Designing a minibinder for a methyltransferase-like protein

A tryptophan in a loop near the end of the target chain is the landmark of this binding site. Around it lie helices rich in alanine, along with leucine, proline, valine and several polar side chains. The target is a methylated-DNA-protein-cysteine methyltransferase-like protein, and the binder is a helical miniprotein of 64 residues. Every structure and binding effect described here is computed, not measured.

Target sequence: MSESSAPDPRRQALFQALAAIPPGRVVSYGQLAELAGLGRGARWAGWMLGRLPKGSTLPWHRVIAADGRPSLTRDSPSGREQRERLRAEGVMLHEDRVDMRRYRWNPAEGVE

Starting binder: SLRDHLRGRLRRLEREGPTDDPRFRRMARKVRRALDDPSVPDRRAGLYSAALFTTKKEVLRARQ

At the start, the binder's third helix supplies most of the interface. Its Leu47 rests on the target's tryptophan, Trp105, while its Tyr48, Ala50, Ala51 and Thr54 cover target Leu35, Pro107, Ala108 and Val111. The binder's first helix hydrogen-bonds to the target backbone from Glu34 to Ala36, and its second helix reaches target Val111 through Met27. Each step makes one mutation in the working design, meaning the best binder so far.

Step 1. A first look at Phe53 to Arg: it seems to hurt predicted binding. Phe53, on the binder's third helix, lies against target Glu34. An arginine could in principle pair with that acid, but the variant has no reliable pose, so there is no evidence that it does. The phenylalanine stays.

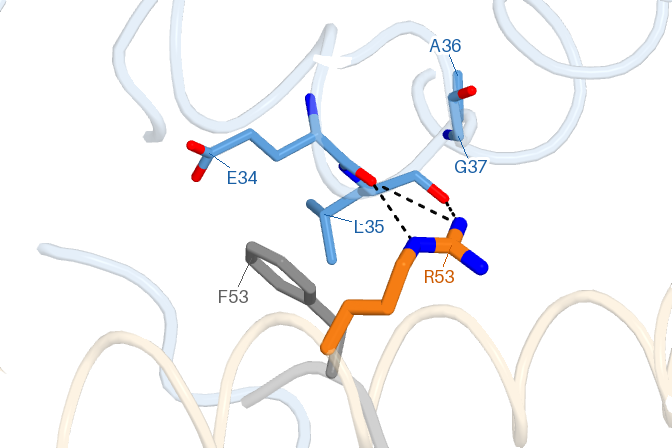
Binder Phe53 (gray) to Arg (orange), with target Glu34, Leu35, Ala36 and Gly37 in blue. Here and below, any dashes link polar atoms that lie close in one sampled model; some don't hold up in repeat predictions, and the text doesn't count them.

Step 2. The Ser1 to Trp variant is predicted to engage the target less strongly than the working design does. Ser1 sits in a loop at the binder's tip and only grazes target Pro9. With the much larger tryptophan, the binder cannot be placed with confidence, and the contacts leave the loss unexplained. Ser1 is kept.

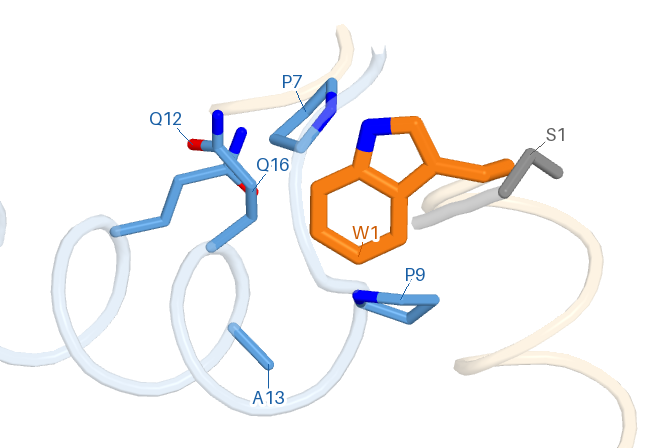
Binder Ser1 to Trp, shown with target Pro9, Gln12 and Ala13.

Step 3. Arg43 to Glu versus the working design, in predicted binding: a tie. Arg43, early in the binder's third helix, leans on target Gln16 and hydrogen-bonds to it through its own backbone. A backbone bond could survive a charge reversal, which may explain the tie, though the variant's pose is uncertain. The arginine remains.

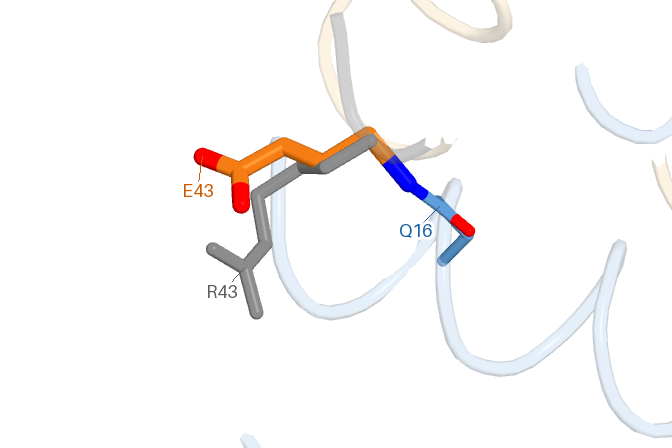
Binder Arg43 to Glu, shown with target Gln16.

Step 4. Glu58 to Asp looks neutral for predicted binding. Glu58, toward the end of the binder's third helix, forms a hydrogen bond with target Asn106. Aspartate offers the same charge on a shorter arm, but the model is too unsure to say whether the bond persists. The mutation is set aside.

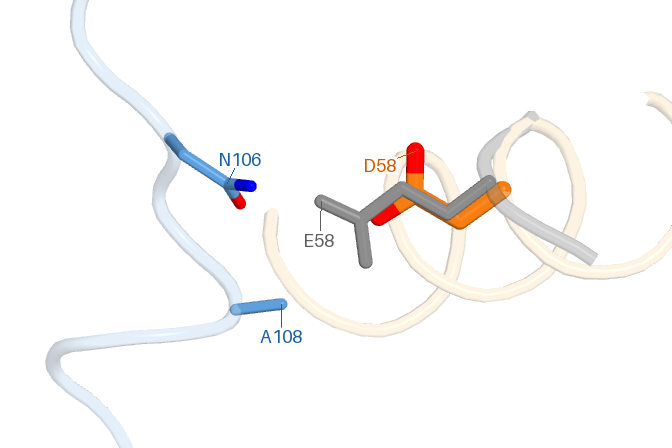
Binder Glu58 to Asp, with target Asn106 and Ala108.

Step 5. With Phe53 changed to Asn, the binder is expected to hold the target less strongly than the working design does. A small amide replaces the broad ring that rests on target Glu34. Lost packing is a plausible cause, although no dependable pose emerges to support it. Phe53 stays.

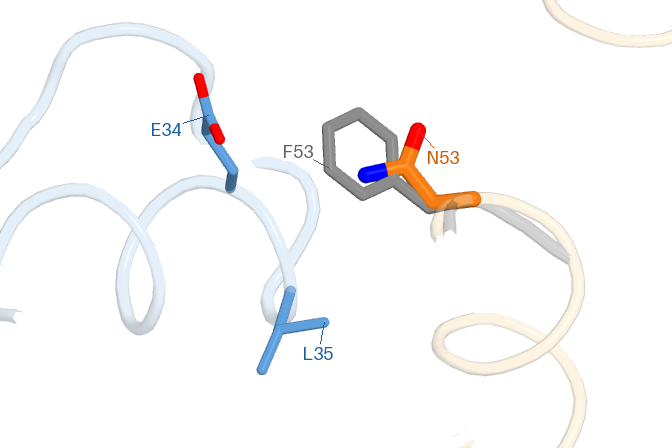
Binder Phe53 to Asn, laid onto the earlier design's pose, with target Glu34 and Leu35.

Step 6. Phe53 to Lys against the working design: the predicted advantage goes to the working design, which is kept. Like arginine, lysine trades the ring on target Glu34 for a flexible positive side chain and leaves the pose unresolved. Together, these results suggest that an opposite charge does not make up for the ring's flat packing surface.

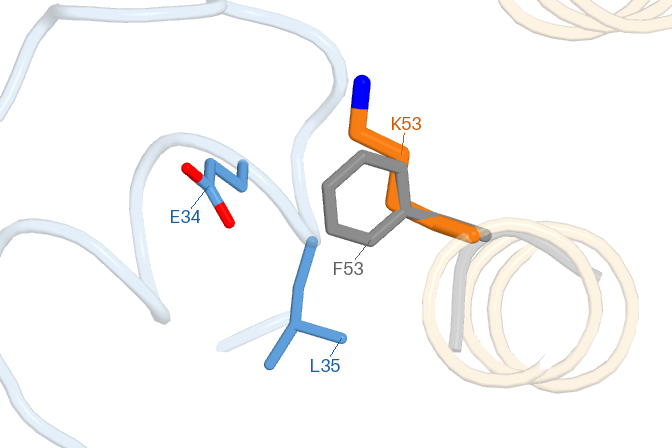
Binder Phe53 to Lys, with target Glu34 and Leu35.

Step 7. A quick check of Arg23 to Lys: predicted binding seems unchanged. Arg23, on the binder's second helix, only brushes target Ala108. The lysine's placement is uncertain, but a swap that preserves charge at the rim of an interface would be expected to matter little. Arg23 is retained.

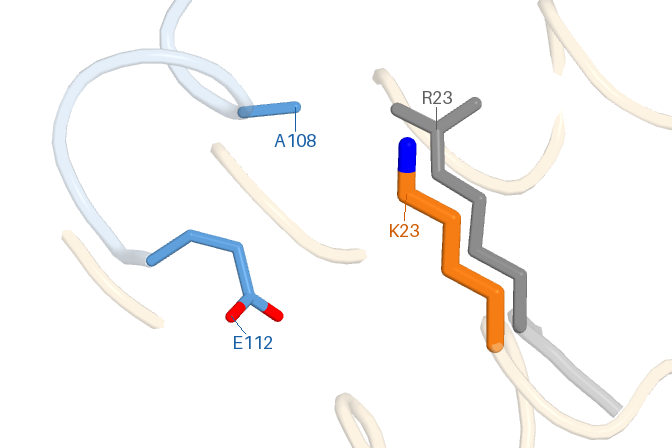
Binder Arg23 to Lys, with target Ala108 and Glu112.

Step 8. The Phe53 to Tyr variant is predicted to engage the target more strongly than the working design does. Tyrosine keeps the ring against target Glu34 and adds a hydrogen bond to it. Elsewhere, binder Arg12 gains a hydrogen bond to the backbone of target Gly37, while binder Lys57 loses its salt bridge to target Glu34. The likely benefit is a polar group added without giving up aromatic packing. Tyr53 is carried forward.

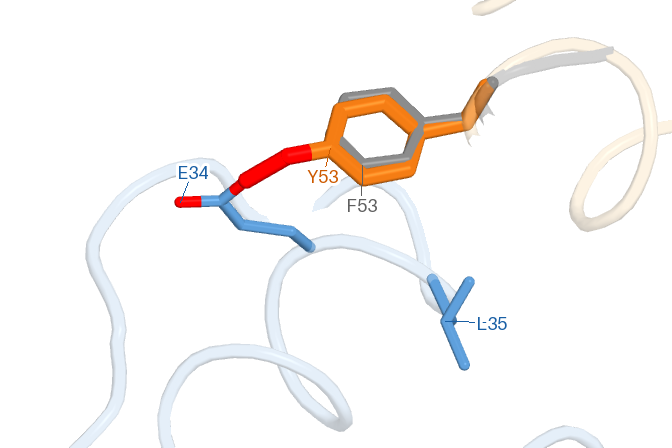
Binder Phe53 to Tyr, with target Glu34 and Leu35.

Step 9. Gly46 to Val versus the working design: a large predicted advantage to the variant. Gly46, on the binder's third helix, hardly reaches target Gln16, whereas valine nestles against both Gln16 and Ala17. It probably fills an empty space, and replacing glycine may also steady the helix. Binder Arg43 gains a hydrogen bond to target Gln16 and contact with Ala19, and binder Met27 reaches target Glu112. The new hydrogen bonds from step 8 disappear, as does the packing of binder Arg9 on target Leu35. Val46 joins the working design.

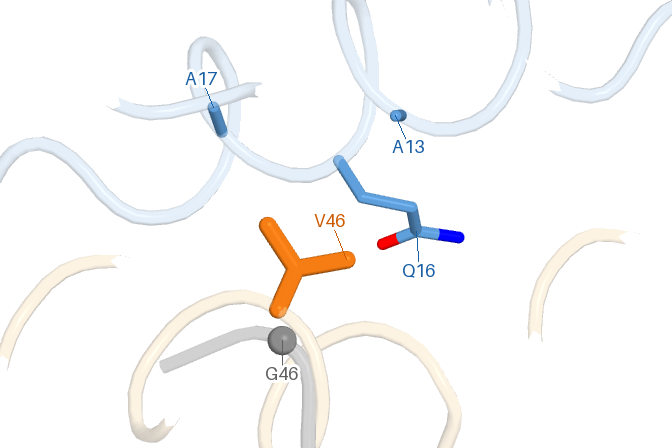
Binder Gly46 to Val, with target Ala13, Gln16 and Ala17.

Step 10. Arg43 to His appears to weaken predicted binding. By now, binder Arg43 hydrogen-bonds to target Gln16 and stretches across Ala19 and Ala20. Histidine keeps only a faint touch on Gln16, so it seems too short to cover this part of the target helix. The arginine stays.

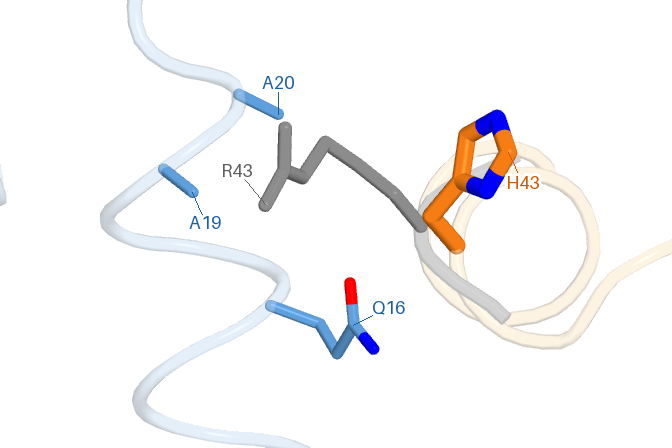
Binder Arg43 to His, with target Gln16, Ala19 and Ala20.

Step 11. The Glu58 to Gln variant is computed to bind about as strongly as the working design. Glutamine preserves the hydrogen bond to target Asn106, although binder Ala51 loses contact with target Pro107. An amide can partner asparagine much as an acid can, so the negative charge looks dispensable. With nothing gained, Glu58 remains.

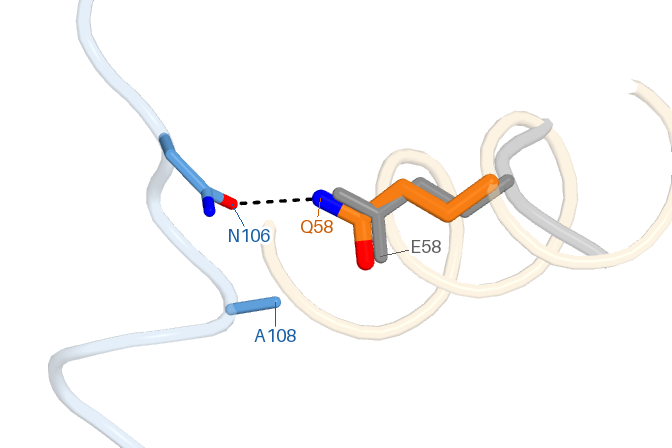
Binder Glu58 to Gln, with target Asn106 and Ala108.

Step 12. Val46 to Leu against the working design: a large predicted advantage to the working design. Leucine still meets target Gln16 and Ala17 and also reaches Ala13, but other contacts shift. Binder Leu47 trades target Val111 for Ala20, binder Arg43 leaves target Ala19, and binder Lys30 loses its hydrogen bond to the backbone of target Val111. The longer side chain may push the binder out of its seat even as it touches more of the target. Val46 is kept.

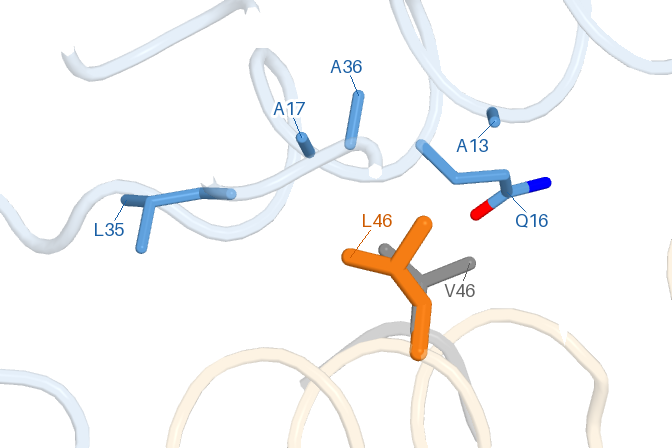
Binder Val46 to Leu, with target Ala13, Gln16, Ala17, Leu35 and Ala36.

Step 13. A look at Ala50 to Val: it seems to hurt predicted binding badly. Ala50, midway along the binder's third helix, tucks its methyl group against target Leu35 and Pro107. The variant yields no trustworthy pose, but a reasonable inference is that a branched side chain has no room here. The alanine stays.

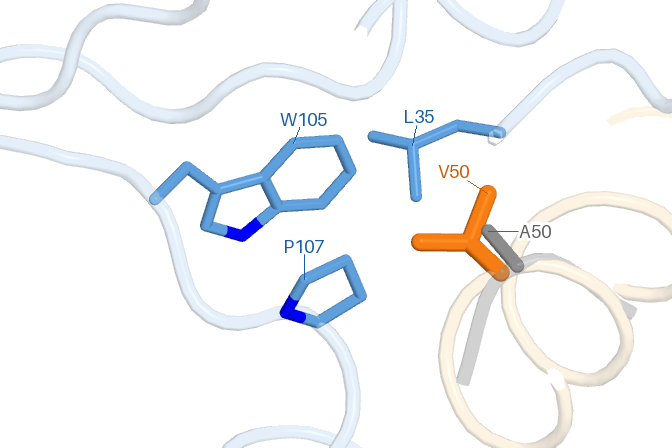
Binder Ala50 to Val, laid onto the earlier design's pose, with target Leu35, Trp105 and Pro107.

Step 14. The Arg9 to Phe variant is predicted to engage the target more strongly than the working design does. Arg9, on the binder's first helix, hydrogen-bonds to the backbone of target Glu34 and Leu35 and touches Gly37. Phenylalanine gives up those bonds and lies across target Leu35, Ala36 and Gly37. Binder Arg12 regains its bond to the target Gly37 backbone, while binder Met27 slips off target Glu112. Alanine and glycine leave an open surface that may suit a ring better than a charge that must shed water. Phe9 is carried forward.

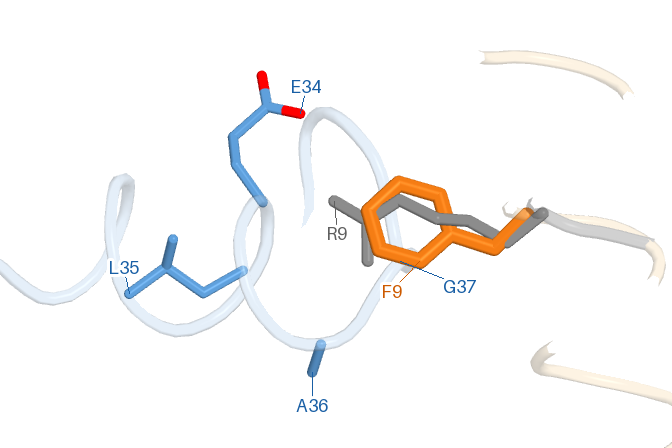
Binder Arg9 to Phe, with target Glu34, Leu35, Ala36 and Gly37.

Step 15. Lys30 to Ile versus the working design: a draw in computed binding. Lys30, on the binder's second helix, hydrogen-bonds to the backbone of target Val111, while isoleucine merely skims target Glu112. That bond apparently contributes little, perhaps because it lies at the very end of the target chain. Lys30 remains.

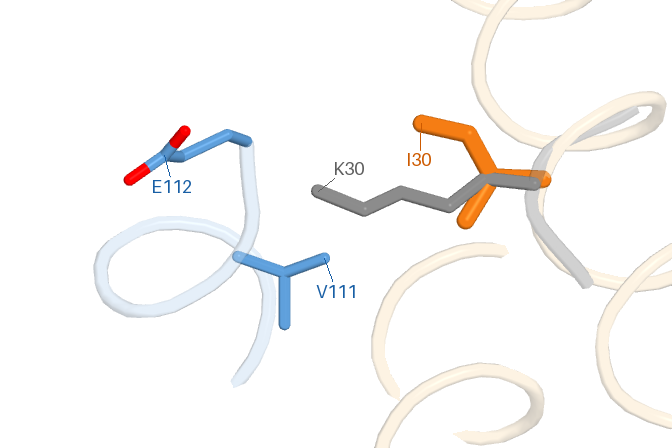
Binder Lys30 to Ile, with target Val111 and Glu112.

Step 16. Ala51 to Trp appears to weaken predicted binding sharply. Ala51, on the binder's third helix, sits against target Pro107 and Val111. The largest side chain probably cannot fit where a methyl group already touches the target, though without a credible pose the clash is only an inference. The mutation is dropped.

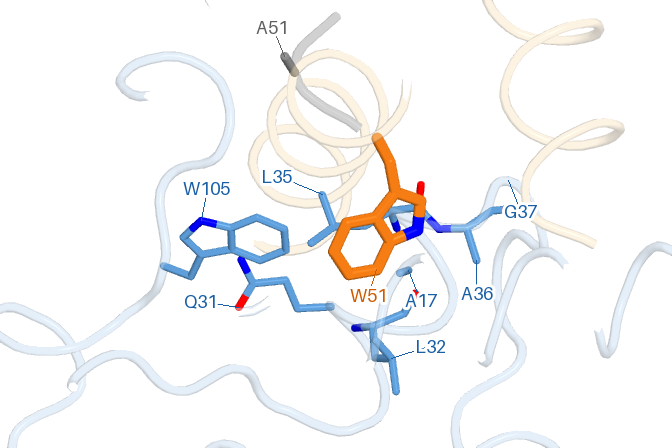
Binder Ala51 to Trp, laid onto the earlier design's pose, with target residues including Leu32, Leu35 and Trp105.

The best design overall is the one from step 14, which combines Phe53 to Tyr, Gly46 to Val and Arg9 to Phe. It is predicted to bind far better than the start, and its interface is modelled with confidence.

Final binder: SLRDHLRGFLRRLEREGPTDDPRFRRMARKVRRALDDPSVPDRRAVLYSAALYTTKKEVLRARQ

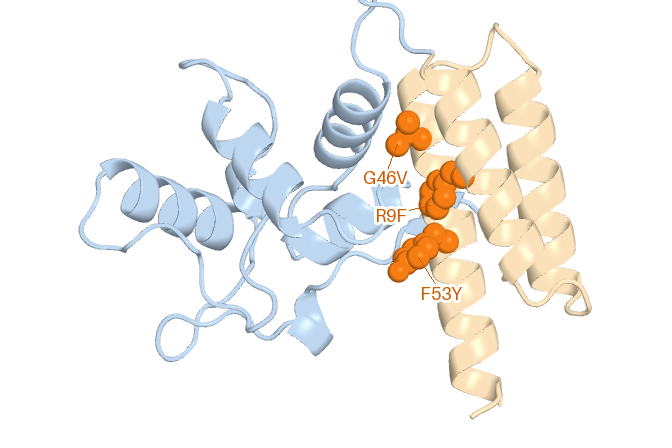
The whole final complex, with the target pale blue, the binder pale orange and the side chains of binder Phe9, Val46 and Tyr53 as orange spheres.

For this target, the predictions favor a closely seated helix with carefully sized side chains. Binder position 46, facing target Gln16 and Ala17, does far better with valine than with glycine or leucine. Binder positions 50 and 51 favor alanine over the larger residues tried, against target Leu35, Pro107 and Val111. Binder Leu47 on target Trp105, along with binder Tyr48 and Thr54, completes this modelled core, though no step tests them.

Beside the core, the predictions favor aromatic rings: tyrosine at binder position 53 against target Glu34 and Leu35, and phenylalanine at binder position 9 over target Leu35 to Gly37. At binder position 43, a long arginine reaching target Ala19 and Ala20 does better than histidine, although glutamate ties with it in the starting design. Binder positions 23, 30 and 58 tolerate the mutations tried without gaining from them.

The changes to avoid, by these predictions, are extra bulk beyond Val46, Ala50 and Ala51 in the binder, a tryptophan at its first position, and giving up its ring at position 53, even for a positive charge that looks like a natural partner for target Glu34.